# Mutating a minibinder against a Chryseobacterium DUF6438 protein

The target was a DUF6438 domain-containing protein from an unclassified Chryseobacterium.

Target sequence: MQNSVTYSKIEYEAGACFGFCPIFKITILPDRSAVIEAEHFTFSEGRSKDDLSNEREGTFTATLSPEDYQQLLTLLEAANPHTLQSRYGNRQITDLPTATLRLFYKDGTQKEIEDYGKHGTEELAAIYRHIENLRKTRQWTKTDG

Starting minibinder: QRYRVYIKARVNHGGDEYYLVSARDENGRAVALYYVRASDPSGVYSLHDINPSYQLDLSREAEDRIKRLAREAVRRL

Folding the sequences together gives this model.
Amino acid sequence: MQNSVTYSKIEYEAGACFGFCPIFKITILPDRSAVIEAEHFTFSEGRSKDDLSNEREGTFTATLSPEDYQQLLTLLEAANPHTLQSRYGNRQITDLPTATLRLFYKDGTQKEIEDYGKHGTEELAAIYRHIENLRKTRQWTKTDG
Amino acid sequence: QRYRVYIKARVNHGGDEYYLVSARDENGRAVALYYVRASDPSGVYSLHDINPSYQLDLSREAEDRIKRLAREAVRRL
Repeated sequence: MQNSVTYSKIEYEAGACFGFCPIFKITILPDRSAVIEAEHFTFSEGRSKDDLSNEREGTFTATLSPEDYQQLLTLLEAANPHTLQSRYGNRQITDLPTATLRLFYKDGTQKEIEDYGKHGTEELAAIYRHIENLRKTRQWTKTDG
Repeated sequence: QRYRVYIKARVNHGGDEYYLVSARDENGRAVALYYVRASDPSGVYSLHDINPSYQLDLSREAEDRIKRLAREAVRRL
């Protein structure tokens, strides 16, 4: 299997919740470039008024380390996306955020997974945790101001 | 001081739908978030209402004014 040549683009959206959930969209390309479109709490812990500053919202870029990018591919391989449902989650449970994962393949096809509660499978949850941790462990550069 | 409000999202809480409303000052800086119940916009909740440890640097007067703007924005939907 050729994980490093499979995807043309990987997108992840972290949706809002009733509370302090990070709200952002991240796009990751095969050259390890990444773009975050950040809303509230993307670069904060929700502990103070400074969490709502314009300097923490907008468009940010980074280049992922080879290790972080390879780990993402490894997690995606473990999840076996072709076997996944397009929707997960029990809507009878309240107060859960939604994660949306979009996988764009080099052959032009795509897979979109909408996961209410972010625990559709254990493998998906691991992908979401890895992606969401990227905003905390890398220095992101704001490009729109 | 003048404030503007922007409806950013819908979220579920306790079986009810809420609009997430961002408040910004005249310089465009975000100063507060509110959750307005979709079924009854008189239900307006701040981040402080959700977590009393979270403090906003807004006067009571400013907060009341912003909550009013948030309710009216949702009512116009």

All structures and binding outcomes here are computed predictions, and none was tested by experiment.

## 1. V44I

V44I, in the binder's fourth strand, gave higher predicted affinity. Neither valine nor isoleucine made steady contact with the target, so contacts do not explain the gain; the extra carbon may have improved the binder's own packing. This design became the current lead.

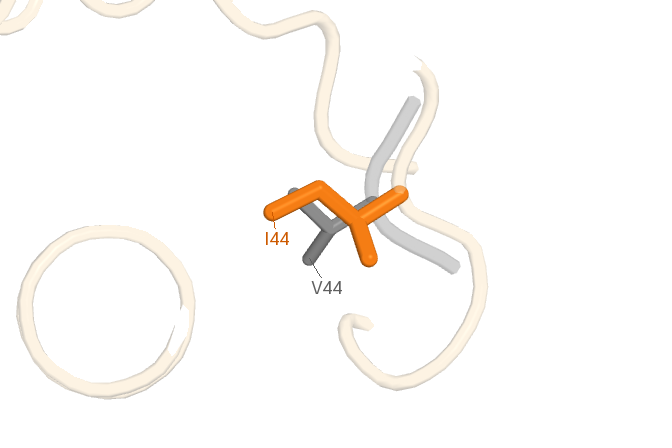
V44I, with no target residue near enough to draw; close-ups show old side chains in gray, new ones in orange and target residues in blue. Dashes in these pictures mark polar contacts in a single prediction; some don't hold up in repeat predictions, and the text doesn't count them.

## 2. A30Y and Y35V

Together, A30Y and Y35V were predicted to be severely damaging. In the binder, loop residue A30 had rested against target L52, while Y35, in the third strand, had hydrogen-bonded to the backbone of target C17 and G19 and leaned on F18. Valine cannot make those bonds, but the variant had no reliable bound structure, and neither mutation could be singled out.

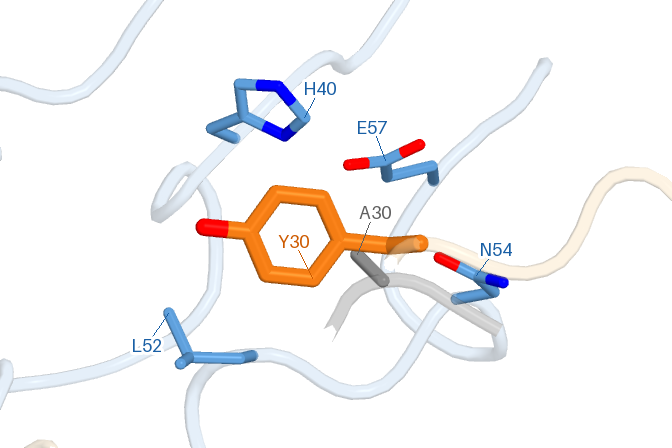
A30Y beside target H40, L52, N54 and E57.

## 3. V31I and L47F

Predicted affinity was far lower with V31I and L47F. The binder's V31, in the third strand, had only grazed target L52, whereas loop residue L47 had nestled against target F20 and F41. Larger side chains may have crowded the interface, though the complex was too uncertain to tell.

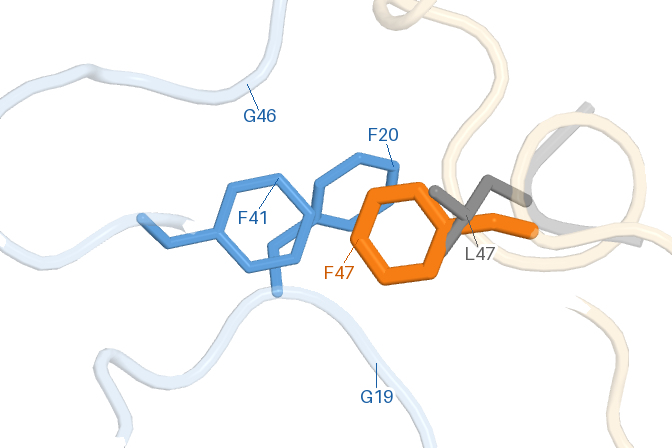
L47F, overlaid on the earlier design's pose, with target G19, F20, F41 and G46.

## 4. Y45F and Q55L

Combining Y45F with Q55L sharply lowered predicted affinity. Binder Y45, in the fourth strand, had lain against target F18, and loop residue Q55 had brushed target K49. Both mutations removed polar groups, but without a trustworthy placement of the binder, the cause remained open.

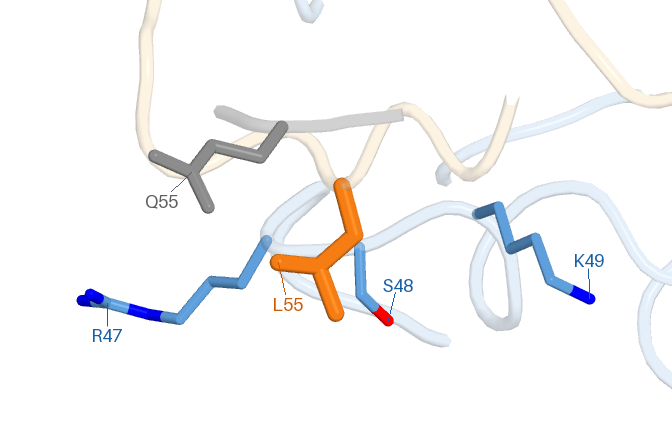
Q55L, overlaid on the earlier design's pose, near target R47, S48 and K49.

## 5. Y45M

Y45M was predicted to be tolerated. Methionine kept the contact with target F18, suggesting that a flexible hydrophobic chain could stand in for the ring. Binder N12 gained a backbone hydrogen bond to target D95, while binder V11 and Y18 slipped off F18. The current lead was retained.

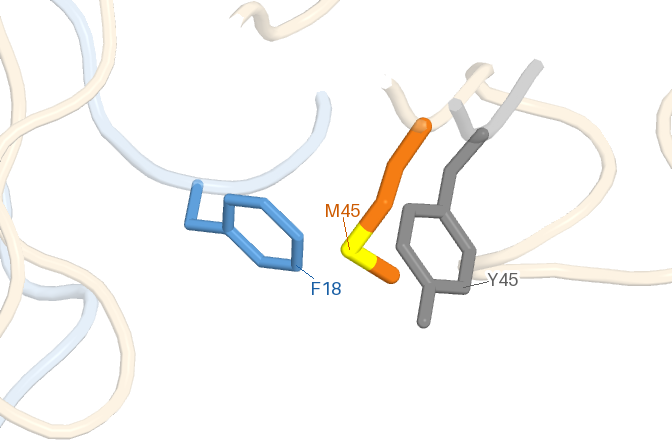
Y45M next to target F18.

## 6. L33F

On its own, L33F was predicted to be damaging. This third-strand leucine had fitted against target H40, F41 and L52; phenylalanine kept H40 and L52 but lost F41. In this setting, a flat ring seemed to match the patch less well than a branched chain.

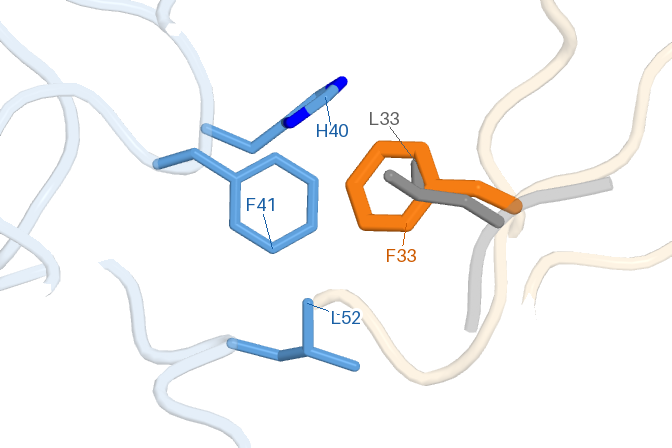
L33F among target H40, F41 and L52.

## 7. L20F

Predicted affinity fell with L20F, in the binder's second strand. Leucine had only skimmed target A16, I23 and H40, and phenylalanine pressed against them more fully. However, binder I50 lost touch with target G19, so the ring may have bought its contacts by shifting the surrounding interface.

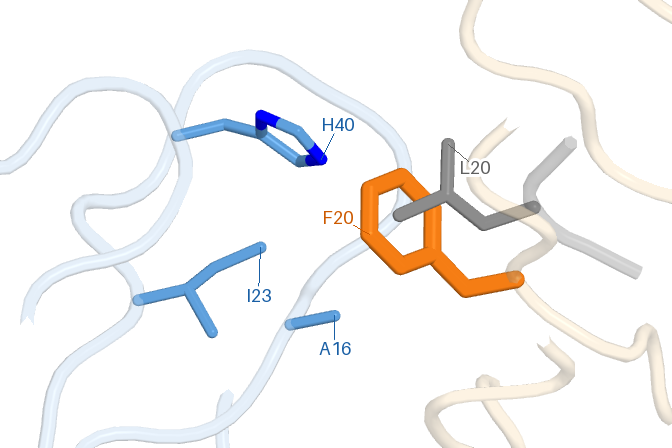
L20F facing target A16, I23 and H40.

## 8. Y45F and Y54L

The pairing of Y45F and Y54L had lower predicted affinity. Phenylalanine at binder position 45 scarcely reached target F18. Binder loop residue Y54 had spread across target F20, G46, R47 and S48, hydrogen-bonding to the S48 backbone; leucine kept only the packing against F20 and S48. Either loss could have contributed.

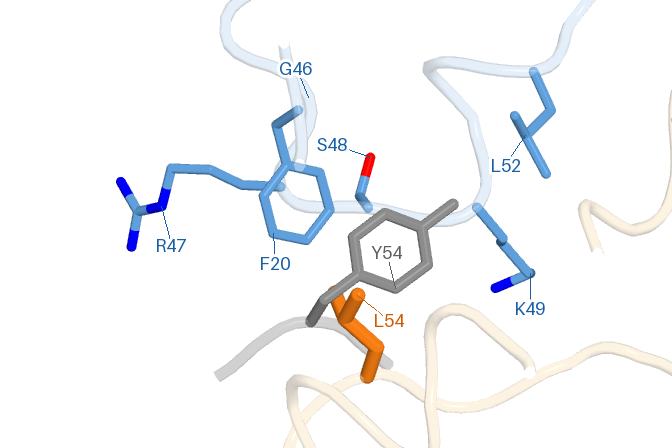
Y54L near target F20, G46, R47, S48, K49 and L52.

## 9. L20A

L20A also lowered predicted affinity. Alanine retained only a faint contact with target A16, and binder A30 and L33 came away from target L52. Since both a larger and a smaller residue fared worse, leucine's size probably helped seat the binder despite its light contacts.

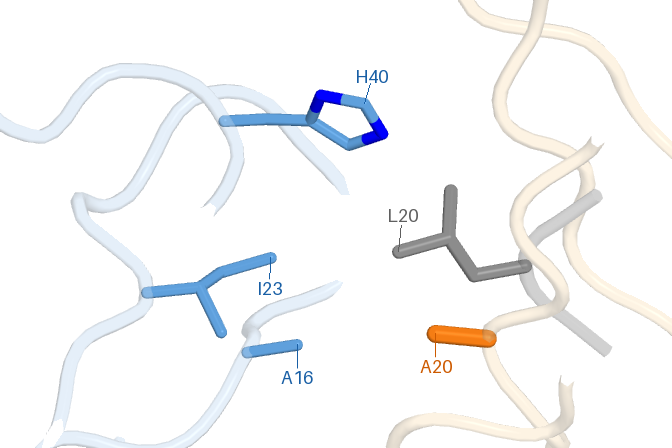
L20A opposite target A16, I23 and H40.

## 10. Y35L

Y35L was predicted to be highly damaging, and no dependable complex emerged. Leucine is hydrophobic but lacks the ring that had met target F18 and the hydroxyl that had bonded to the C17 and G19 backbone. With only this position changed, the result pointed to tyrosine as an anchor.

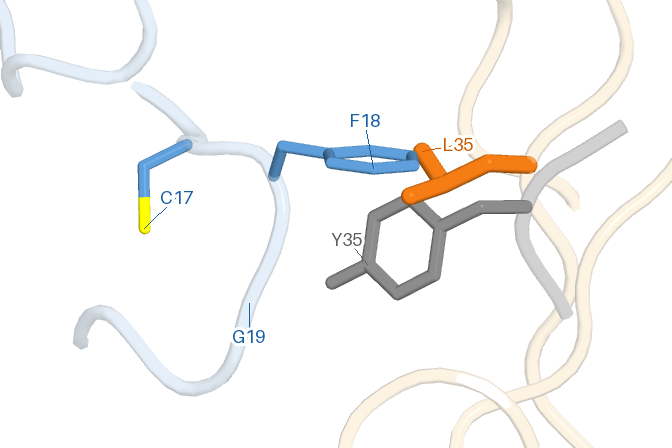
Y35L by target C17, F18 and G19.

## 11. A9G and L33F

With A9G and L33F together, predicted affinity was about unchanged. Glycine removed a marginal contact between the binder's first strand and target A16, and binder F33 packed against target H40 alone. Binder N12 gained hydrogen bonds to the backbone of target R91 and D95. Because L33F alone had fared worse, A9G apparently compensated, perhaps by letting the strand adjust. Neither mutation was carried forward.

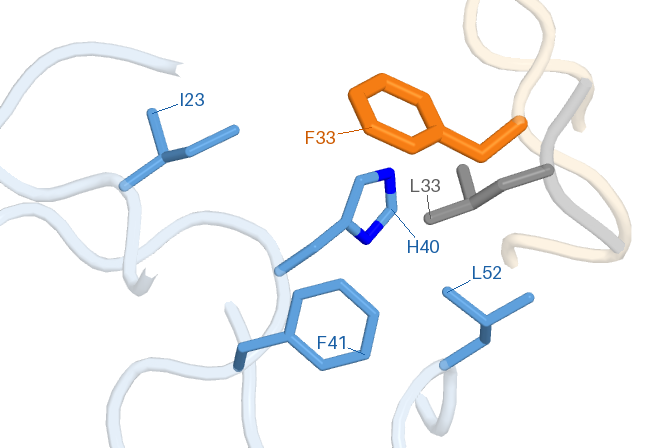
L33F with target I23, H40, F41 and L52.

## 12. R29K and A30R

R29K and A30R, neighbors in a binder loop, were jointly predicted to be advantageous. R29 had hardly reached target N54, whereas lysine settled against S53. At position 30, arginine kept alanine's contact with target L52, hydrogen-bonded to H40 and formed salt bridges with E55 and E57. A long, positive side chain plausibly suited this acidic patch, although the mutations were not tested separately. Both joined the current lead.

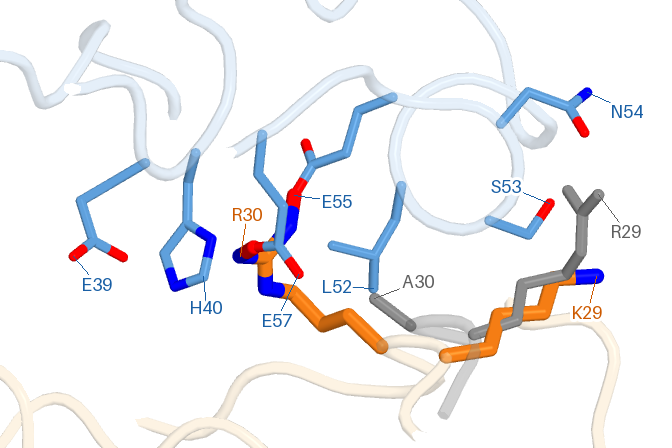
A30R and R29K near target H40, L52, S53, N54, E55 and E57.

## 13. S22D

Predicted affinity rose with S22D, in the binder's second strand. Serine had only lightly touched target H40 in the current lead, and aspartate made no lasting target contact. Elsewhere, the backbone of binder G28 and R30 gained hydrogen bonds to target N54, while binder K29 left target S53. The benefit was probably indirect, perhaps from the negative charge organizing nearby binder arginines. S22D was carried forward.

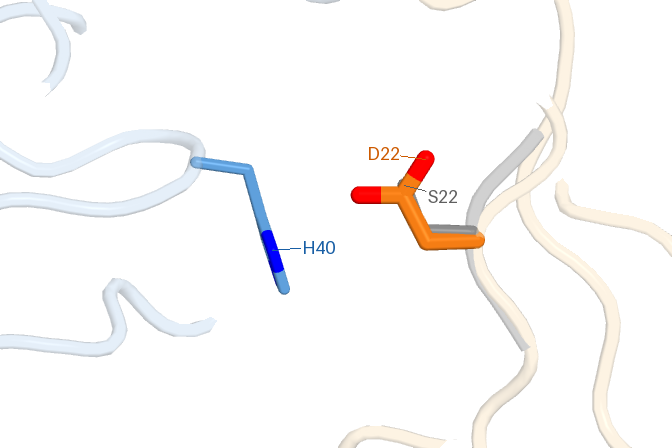
S22D near target H40.

## 14. N51R

N51R, in a binder loop, was predicted to be strongly damaging. Like asparagine, arginine lay against target F20, and it added a hydrogen bond to the G46 backbone. Meanwhile, binder N12 lost its backbone bond to target D95, and binder Y35 its packing against target C17. Those distant losses may have mattered, but they do not clearly explain so large a drop.

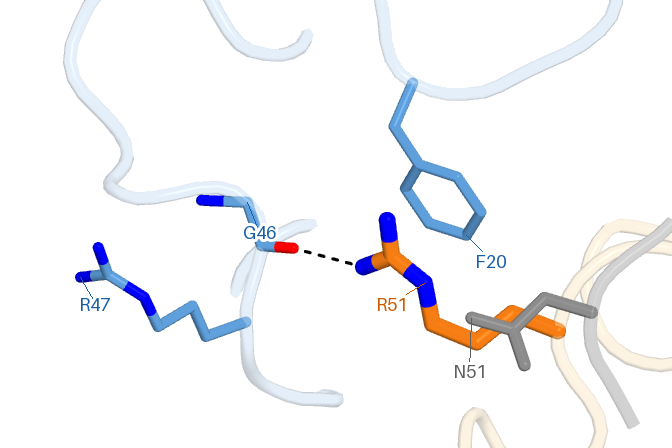
N51R beside target F20, G46 and R47.

## 15. L47F

Tried alone, L47F gave lower predicted affinity. Leucine in the current lead touched target F20, and phenylalanine reached F41 as well. Yet binder Y35 and I50 lost their packing against target C17 and G19, respectively. The bulkier ring may have pushed the binder away from that target loop.

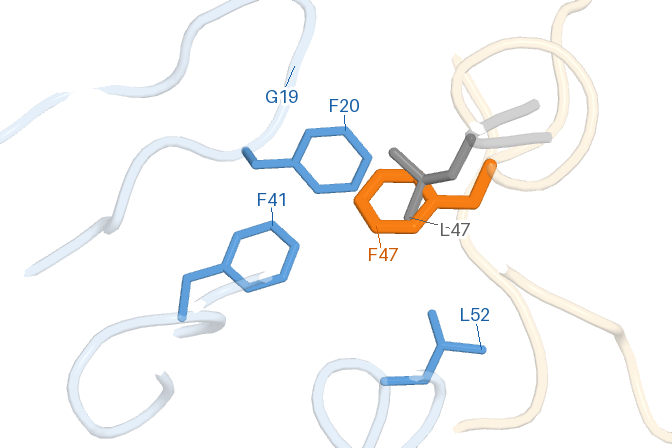
L47F among target G19, F20, F41 and L52.

## 16. H13R and R24Y

H13R with R24Y was predicted to be damaging. In the binder's first strand, arginine preserved histidine's packing against target F18 and D95 and replaced the hydrogen bond to D95 with a salt bridge. In the second strand, tyrosine gave up R24's salt bridge to target E57 and merely brushed N54. Binder N12 also lost its hold on target T94 and D95. Either mutation could have been responsible.

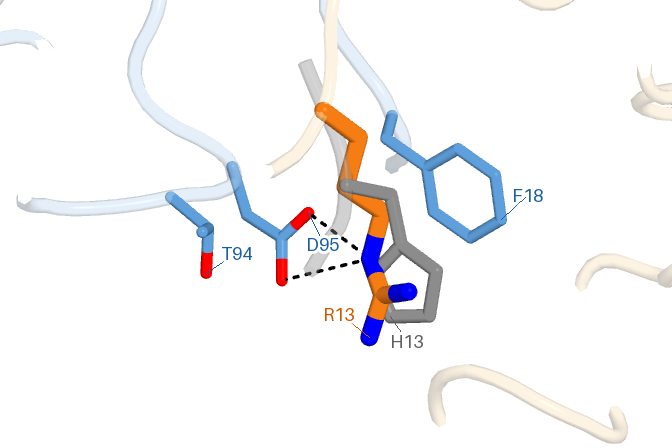
H13R next to target F18, T94 and D95.

## 17. L20V and Y35Q

Predicted affinity dropped steeply with L20V and Y35Q, and the binder could not be placed reliably. Valine shortened the side chain facing target A16, I23 and H40. Glutamine can hydrogen-bond, but lacks the reach and aromatic surface with which tyrosine had engaged target C17, F18 and G19. Both positions had already proved sensitive.

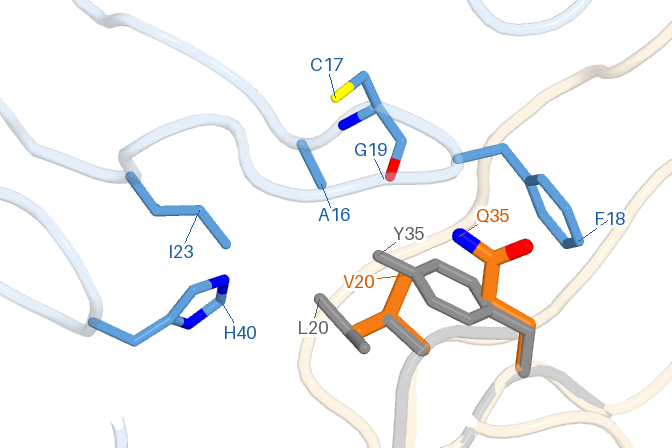
Y35Q and L20V, overlaid on the earlier design's pose, with target A16, C17, F18, G19, I23 and H40.

## 18. Y35V

Y35V alone left predicted affinity far lower. Valine touched target F18 and F20, but the hydrogen bonds to the C17 and G19 backbone disappeared, and binder Y45 lost contact with F18. New contacts from binder L20 and L33 to target F20 did not compensate, again suggesting that hydrophobic packing could not replace the tyrosine.

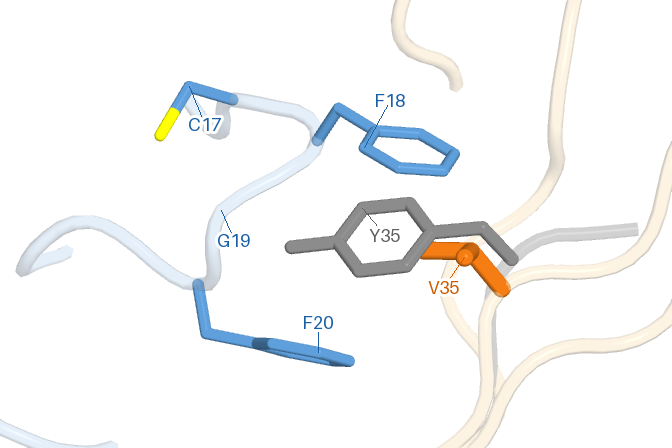
Y35V against target C17, F18, G19 and F20.

## The final design

The best design came from step 13 and carried S22D, R29K, A30R and V44I. Its predicted affinity was far higher than that of the starting binder, and its interface was modelled with confidence.

Final sequence: QRYRVYIKARVNHGGDEYYLVDARDENGKRVALYYVRASDPSGIYSLHDINPSYQLDLSREAEDRIKRLAREAVRRL

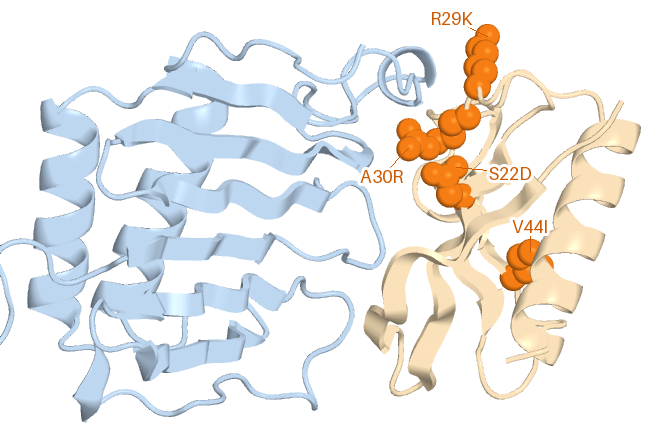
The final complex, with the target in pale blue, the binder in pale orange and side chains that differ from the start as orange spheres.

## What the predictions favor

The predictions favor a close fit around the target's A16 to F20 loop. Binder Y35 was the clearest requirement, offering a ring to target F18 and a hydroxyl to the neighboring backbone; every design that replaced it fared far worse. Binder V11, H13, Y45 and I50 also surrounded F18, with methionine tolerated at 45, while L47, N51 and Y54 covered target F20. Leucine was preferred at binder positions 20, 33 and 47.

Around that center, the predictions favor complementary polar groups: binder K8 paired with target E39, binder R24 and R30 with target E57, and binder N12 and H13 with target D95. Binder D22 and I44 helped without steady target contact.

They argue against replacing Y35, shrinking L20, placing arginine at 51, or introducing phenylalanine alone at 20, 33 or 47. An added contact was no guarantee of higher predicted affinity, particularly when others were lost elsewhere.